The target was cytidylate kinase from Eubacteriales: MIITIGRECGCGGNTIGRMLADNYGIPFYDKKAIIEIAKEKGIYERMPNFFAETPVNSLLYAIAAGEGDSDILQIPIRALKEIIPEKEFILLGRCGNYAYRGYPEMVSVFLAGDKNLRIDRIMKTHNIGRREAEKTVTETDTRRASFQKYYTGEQWGLAKHYGLCIDSSRLGIDASVDMIKDYIGIMLSKN

The starting design was a 63-residue minibinder: RRLSPEARRAAALINFASWFIDWFADPDDEDDGELDEDEREAVAFLSRVREAAVALLERLLNN

Structure prediction before any mutation:
């Protein structure tokens, strides 16, 4: 089972994702998890001919030197799939709904909510004032939308691109986790 | 309008580095939004890779 979680800034995506991973006993992949894998794989090997003065991991060079007529925009998506070796996991963000589309037992979730509630959450979790929190929320949502459009051509947060869209800001963390688990339970019972 | 193999490799490195830099710099909802040392190191490394790849691509396209 693969669960992908897209989200607006301030919707509790990291906490919801970790709780789901703990409930199912499967890995949770966010940016920190990917950095740990990169460190374990020894990404600092040197490439003497192309980047002689800059260390370049041999894995990064091999990915970049990959052969074929693949769209250049799809290379990072392929690399992500090679970095994540498991068959069951939760992925937070990074066009996960597009990257894993058509996989067996794939569940795509999008977390959204009222902007003021999301700003309030960021004020608390980042320990910052409202003006700064509003800037963070606005810039993050804009960057995430632009990222999705650039790499996939799809609109970020558009309901038809997800199996489940929920208002996590109104439900809160625990109820959002329960609703996602109920959705997955129904989906699996239809097989 | 095919790119040379070298230009394709440079573009691939630019896209690869850009994807992960954006991810690692994206703020987490649940902490203070500051990058830790490992995150800063990863972003710095990938930024150097991208900078070199951009410079190479520019040379290839201008010749």
């Amino acid at each position: 089972m693969i669960i992908t979680i897209g989200r607006e800034c301030g919707c509790g995506g990291n906490t919801i994702g970790r709780m789901l991973a703990d409930n199912y006993g499967i890995p949770f992949y966010d940016k920190k998890a990917i950095i740990e894998i990169a460190k374990e794989k020894g990404i600092y090997e040197r490439m003497p001919n192309f980047f002689a003065e800059t260390p370049v991991n041999s894995l990064l060079y091999a990915i970049a030197a990959g052969e074929g007529d693949s769209d250049i925009l799809q290379i990072p998506i392929r690399a992500l799939k090679e970095i994540i070796p498991e068959k069951e996991f939760i992925l937070l963000g990074r066009c996960g709904n597009y990257a894993y589309r058509g996989y067996p037992e794939m569940v795509s979730v999008f977390l959204a909510g009222d902007k003021n509630l999301r700003i309030d959450r960021i004020m608390k979790t980042h320990n910052i004032g409202r003006r700064e929190a509003e800037k963070t929320v606005t810039e993050t949502d804009t960057r995430r939308a632009s990222f999705q459009k650039y790499y996939t051509g799809e609109q970020w947060g558009l309901a038809k691109h997800y199996g489940l869209c929920i208002d996590s800001s109104r439900l809160g963390i625990d109820a959002s986790v329960d609703m996602i688990k109920d959705y997955i339970g129904i989906m699996l019972s239809k097989n | 309008r095919r790119l040379s193999p070298e230009a394709r490799r440079a573009a691939a490195l630019i896209n690869f580095a850009s994807w992960f830099i954006d991810w690692f710099a994206d703020p987490d909802d649940e902490d203070d939004g500051e990058l830790d040392e490992d995150e800063r190191e990863a972003v710095a490394f990938l930024s150097r890779v991208r900078e070199a790849a951009v410079a190479l691509l520019e040379r290839l396209l201008n010749n």

The site had two chemical characters. The binder's first helix lay along a largely hydrophobic stretch of the target that included I34, I72, P76, L80, F147 and Y151. An acidic binder loop followed, reaching the target's G10 to T15 segment and basic residues such as R94, R121 and R144. A second helix ran past the target's I35, K39 and Y44.

All structures and effects described here came from computational prediction, not from experiment. Each round altered the working design, the best one up to that point. Replacements always refer to the binder, and the partners they contact belong to the target.

Round 1 tried E39->M and A52->E, and predicted affinity was essentially unchanged. Both sat in the second helix. Methionine gave up a salt bridge to the target's K31 but lay against K31, K32 and I35, while position 52 still touched F51. Neither was kept.

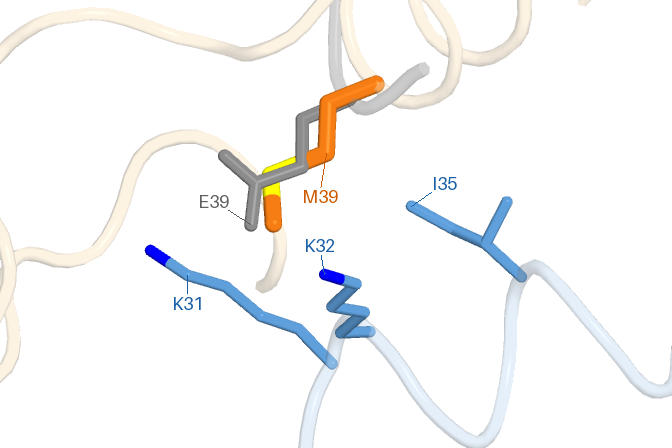
E39->M beside the target's K31, K32 and I35, with the old side chain gray, the new one orange and target residues blue. Here and below, any dashes link polar atoms that lie close in one sampled model; the text counts only contacts that most of the models share.

Round 2 brought W19->F and V49->H, and predicted affinity rose. In the first helix, phenylalanine kept tryptophan's contacts with P76, R94, F147 and Y151, let go of I77 and C95, and added a backbone hydrogen bond with Y151. Histidine found no consistent partner. The smaller ring may have fitted better, though its effect was not isolated. Both entered the working design.

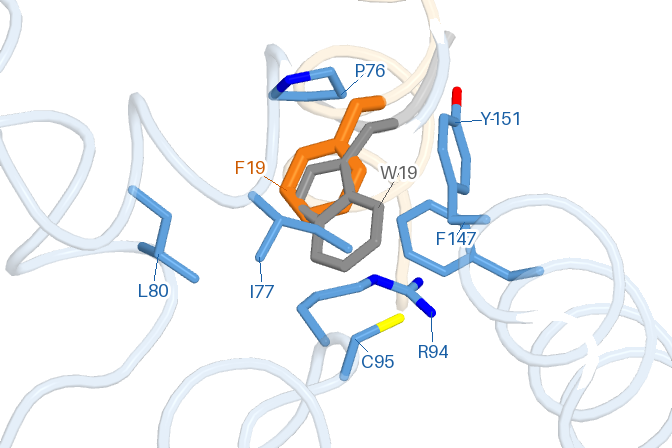
W19->F among the target's P76, I77, R94, C95, F147 and Y151.

The calculation disfavored round 3, D32->L with L46->V. Leucine in the loop leaned more fully on H126, and valine in the second helix added M47 to its Y44 contact. However, the binder's D22 and D31 lost backbone hydrogen bonds with R94 and H126, possibly outweighing those gains. The pair was dropped.

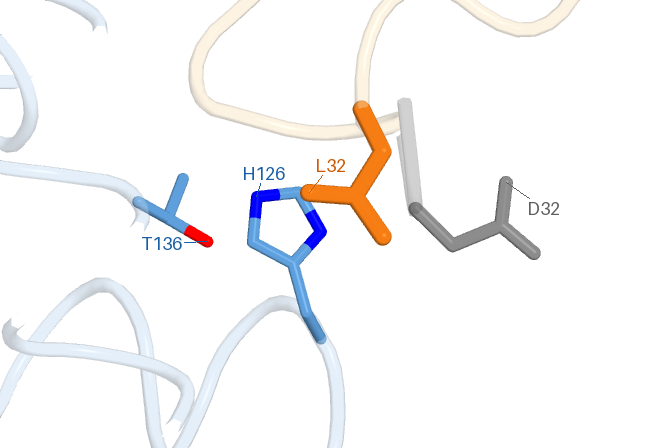
D32->L near the target's H126 and T136.

With A12->W and F19->W in round 4, predicted affinity fell sharply. The tryptophan at 12 reached L60, Y61, A64 and I75, far more than alanine had, while the one at 19 regained I77 and C95 but lost the Y151 hydrogen bond. Two bulky rings may have kept the helix from seating well, and both were discarded.

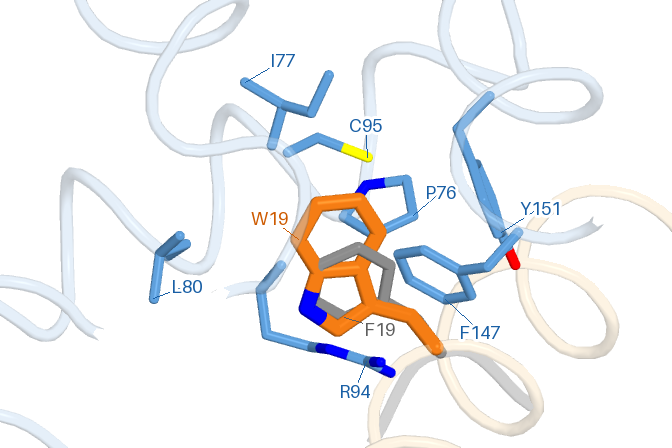
F19->W with the target's P76, I77, R94, C95, F147 and Y151.

R8->Q and D28->E, in round 5, left predicted affinity about level. Position 8 stayed at the fringe of the interface. The longer acid at 28 retained its hydrogen bonds with N14 and H126 and formed a salt bridge to R7, but the binder's D31 lost its own bond to H126. The working design stood.

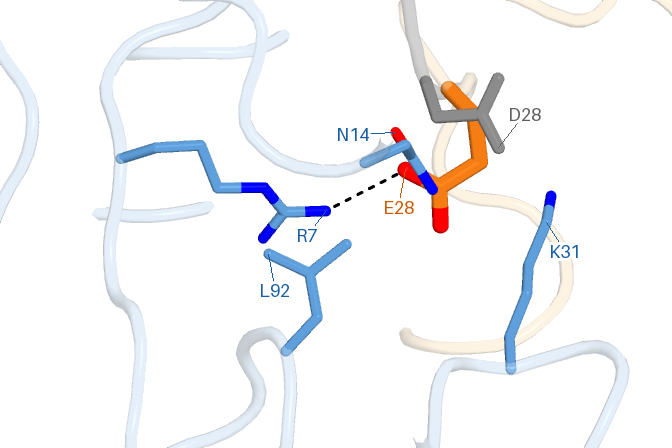
D28->E beside the target's R7, N14 and K31.

Round 6 paired A10->G with E39->M, and predicted affinity was lower. Methionine touched K31 as well as I35, and position 10 had no regular partner before or after. Since the same methionine had been tolerated in round 1, the likelier culprit was glycine, which tends to destabilize helices. Both were set aside.

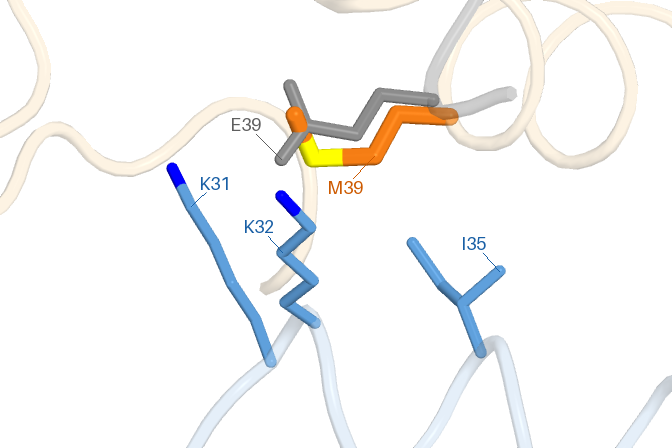
E39->M next to the target's K31, K32 and I35.

Predicted affinity fell in round 7, with R9->L and W23->F. Leucine made new contacts with F50 and Y61. Phenylalanine still met K31, I34 and R94 but no longer reached L80 or L91, suggesting that this pocket needed the larger ring. Neither was adopted.

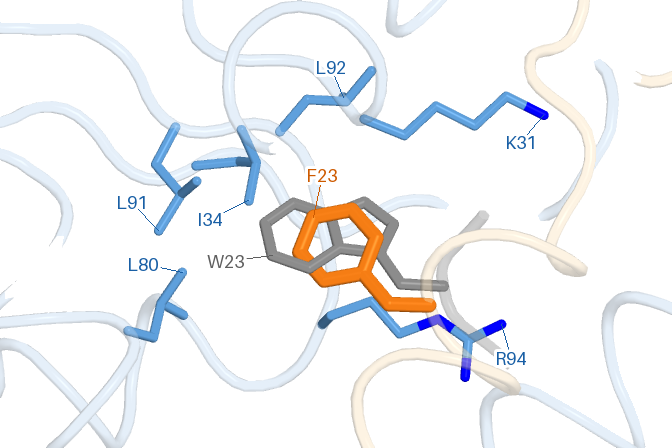
W23->F among the target's K31, I34, L80, L91 and R94.

Round 8, E30->D with L46->T, made no real difference to the calculation. Aspartate preserved the salt bridge to R121 and added hydrogen bonds to the backbone of N14 and T15, so either acid seemed to serve. Threonine lost touch with Y44. The working design stayed as it was.

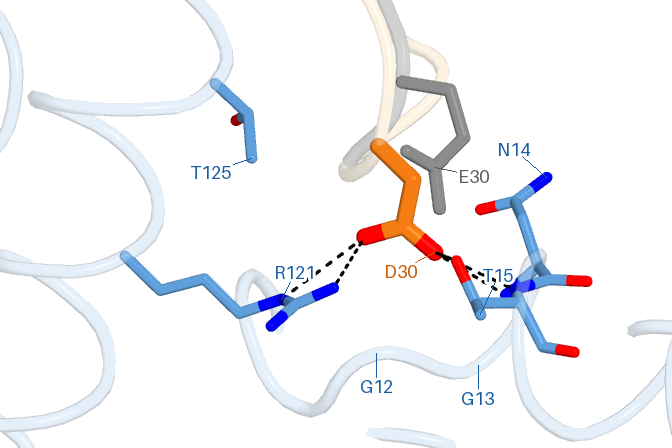
E30->D by the target's G12, N14, T15 and R121.

In round 9, F20->V and D38->S were strongly disfavored by the calculation. The binder could no longer be placed reliably, leaving no new contacts to read. Phenylalanine had rested against I34 and I83, and aspartate had paired with the target's K39. Losing either could have mattered, and both originals stayed.

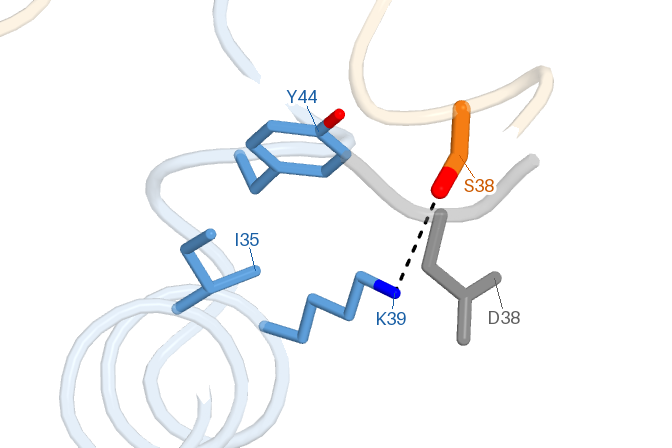
D38->S near the target's I35, K39 and Y44.

Round 10 introduced F19->L and D32->N, and predicted affinity dropped steeply. Again the binding arrangement was uncertain. The binder's D32 had only grazed H126, whereas F19 had sat among P76, R94, F147 and Y151, so the missing aromatic ring was the more plausible cause. The pair was rejected.

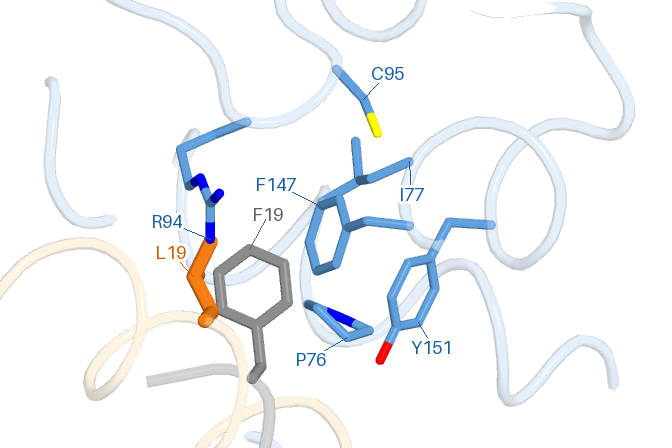
F19->L with the target's P76, R94, F147 and Y151.

For D28->I and D31->L in round 11, predicted affinity was much lower. Both aspartates had made backbone hydrogen bonds with H126, and the one at 28 had also bonded to N14. Isoleucine merely brushed H126, and leucine had no lasting contact. Greasy side chains seemed poorly suited to this polar patch, and neither was retained.

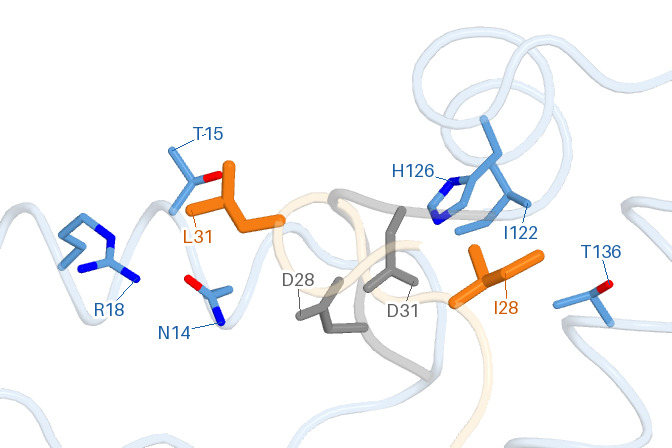
D28->I and D31->L near the target's N14, I122 and H126, with the old binder laid onto the new pose.

The calculation heavily disfavored N15->Y and W23->M in round 12. Tyrosine exchanged asparagine's I72 contact and Y150 hydrogen bond for nonpolar contacts with L73, P76 and Y150. Methionine gained F147 and a backbone bond with R94 but lost K31, L80 and L91. As in round 7, an underfilled pocket may have contributed. Both were abandoned.

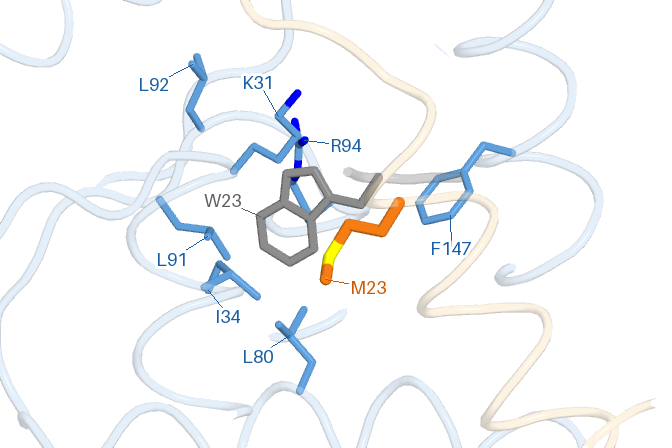
W23->M among the target's K31, I34, L80, L91, R94 and F147.

Round 13 combined F19->I with L46->H, and predicted affinity plunged. No dependable placement emerged. Leucine had lain against Y44, but losing that contact had been tolerated in round 8. Together with round 10, this pointed toward a need for an aromatic ring at 19, although histidine could not be cleared. Neither was kept.

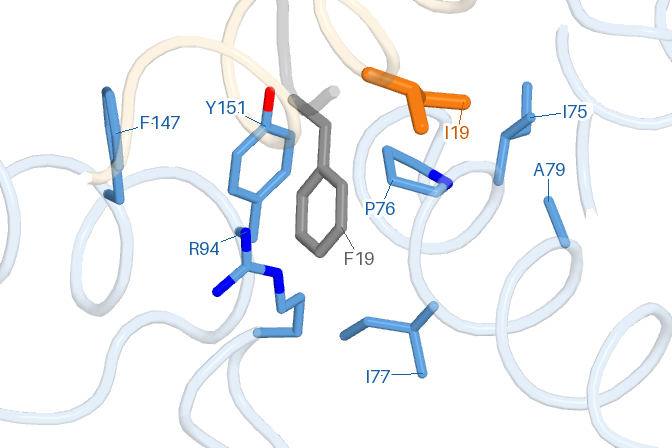
F19->I beside the target's P76, R94, F147 and Y151.

After L13->Y and D26->E in round 14, predicted affinity was higher. Leucine had hardly reached L60, while tyrosine extended from the first helix to M47, F50 and F51, a hydrophobic patch well suited to a ring. Glutamate in the loop held the salt bridges to R94 and R144 but lost the one to R7. Tyrosine offered the easier explanation, though either could have helped. Both joined the working design.

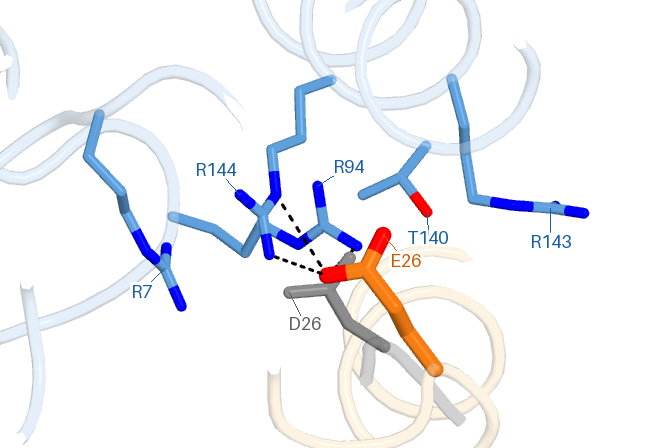
D26->E with the target's R7, R94, R143 and R144.

Round 15 tested E6->M and F16->L, which the calculation disfavored. Methionine picked up F50. Leucine traded I43 and A79 for I63, A64, I75 and P76, and the binder's nearby F20 lost P76 and L80. The smaller side chain may have disturbed how this face of the helix settled. The pair was dropped.

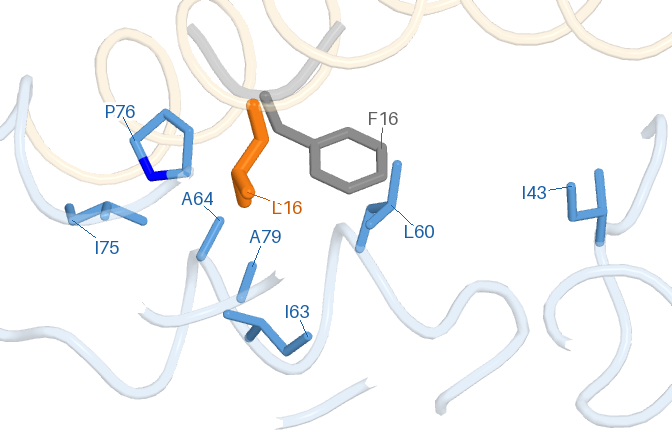
F16->L among the target's I43, I63, A64, I75, P76 and A79.

Predicted affinity fell a long way with R9->T and E30->P in round 16. Threonine lost the contacts that arginine by then made with F50 and Y61. Glutamate had accepted backbone hydrogen bonds from G12, G13 and T15 and paired with R121. Proline, which has no carboxylate, lay against I122 and H126 instead. The lost network probably mattered, and neither replacement stayed.

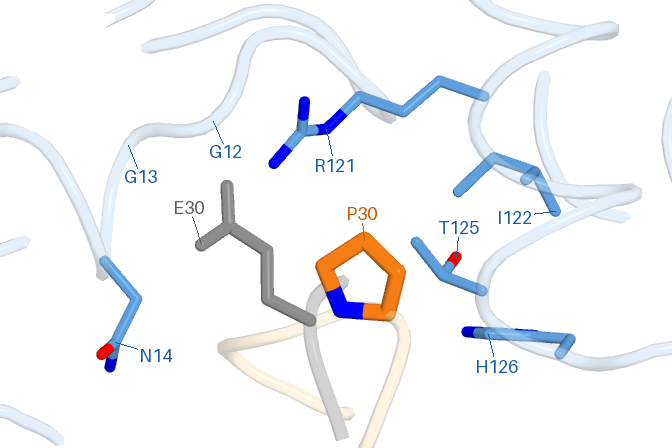
E30->P near the target's G12, G13, R121, I122 and H126.

Round 17 tried N15->V and F45->I, and the calculation favored them. Asparagine was by then touching only I72, whereas valine nestled against I72, L73 and P76, a good match for a compact nonpolar side chain. Isoleucine in the second helix kept Y44 but gave up M47 and P48. Their separate contributions were unresolved, and both were carried forward.

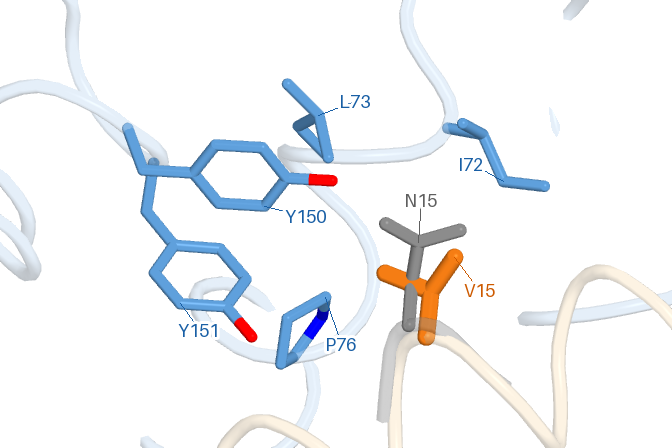
N15->V beside the target's I72, L73 and P76.

That produced the best design overall, carrying L13->Y, N15->V, W19->F, D26->E, F45->I and V49->H. Its modelled interface was confident, and its predicted affinity was far above the starting design's.

Its sequence was: RRLSPEARRAAAYIVFASFFIDWFAEPDDEDDGELDEDEREAVAILSRHREAAVALLERLLNN

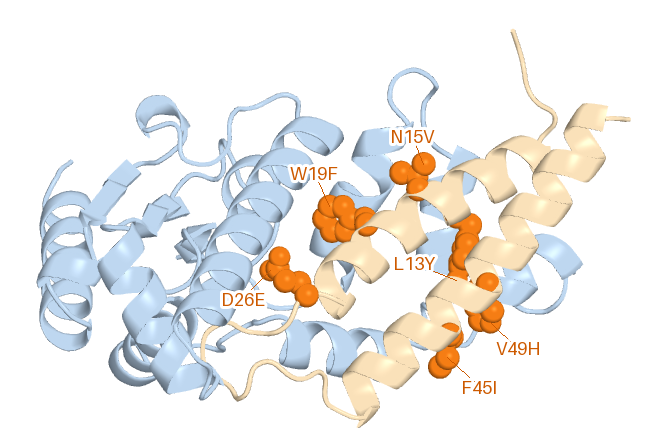
The final complex, with the target pale blue, the binder pale orange and side chains that differ from the start as orange spheres.

Because replacements came in pairs, the lessons for single positions remained inferences. On the binder's first helix, the predictions favored an aromatic face: tyrosine at 13 toward the target's M47 and F50, phenylalanine at 16, 19 and 20, and tryptophan at 23 reaching L80. Compact valine suited position 15, beside I72, L73 and P76.

In the binder's loop, they favored acids: glutamate at 26 for the target's R94, R143 and R144, either acid at 28, aspartate at 29 and 31, and either acid at 30 for R121 and the backbone around T15. The second helix looked more forgiving at 39 and 52.

The predictions argued against shrinking the rings at 16, 20 or 23, putting aliphatic residues at 19, pairing tryptophans at 12 and 19, introducing glycine at 10, and trading the loop's acids for hydrophobic residues or proline.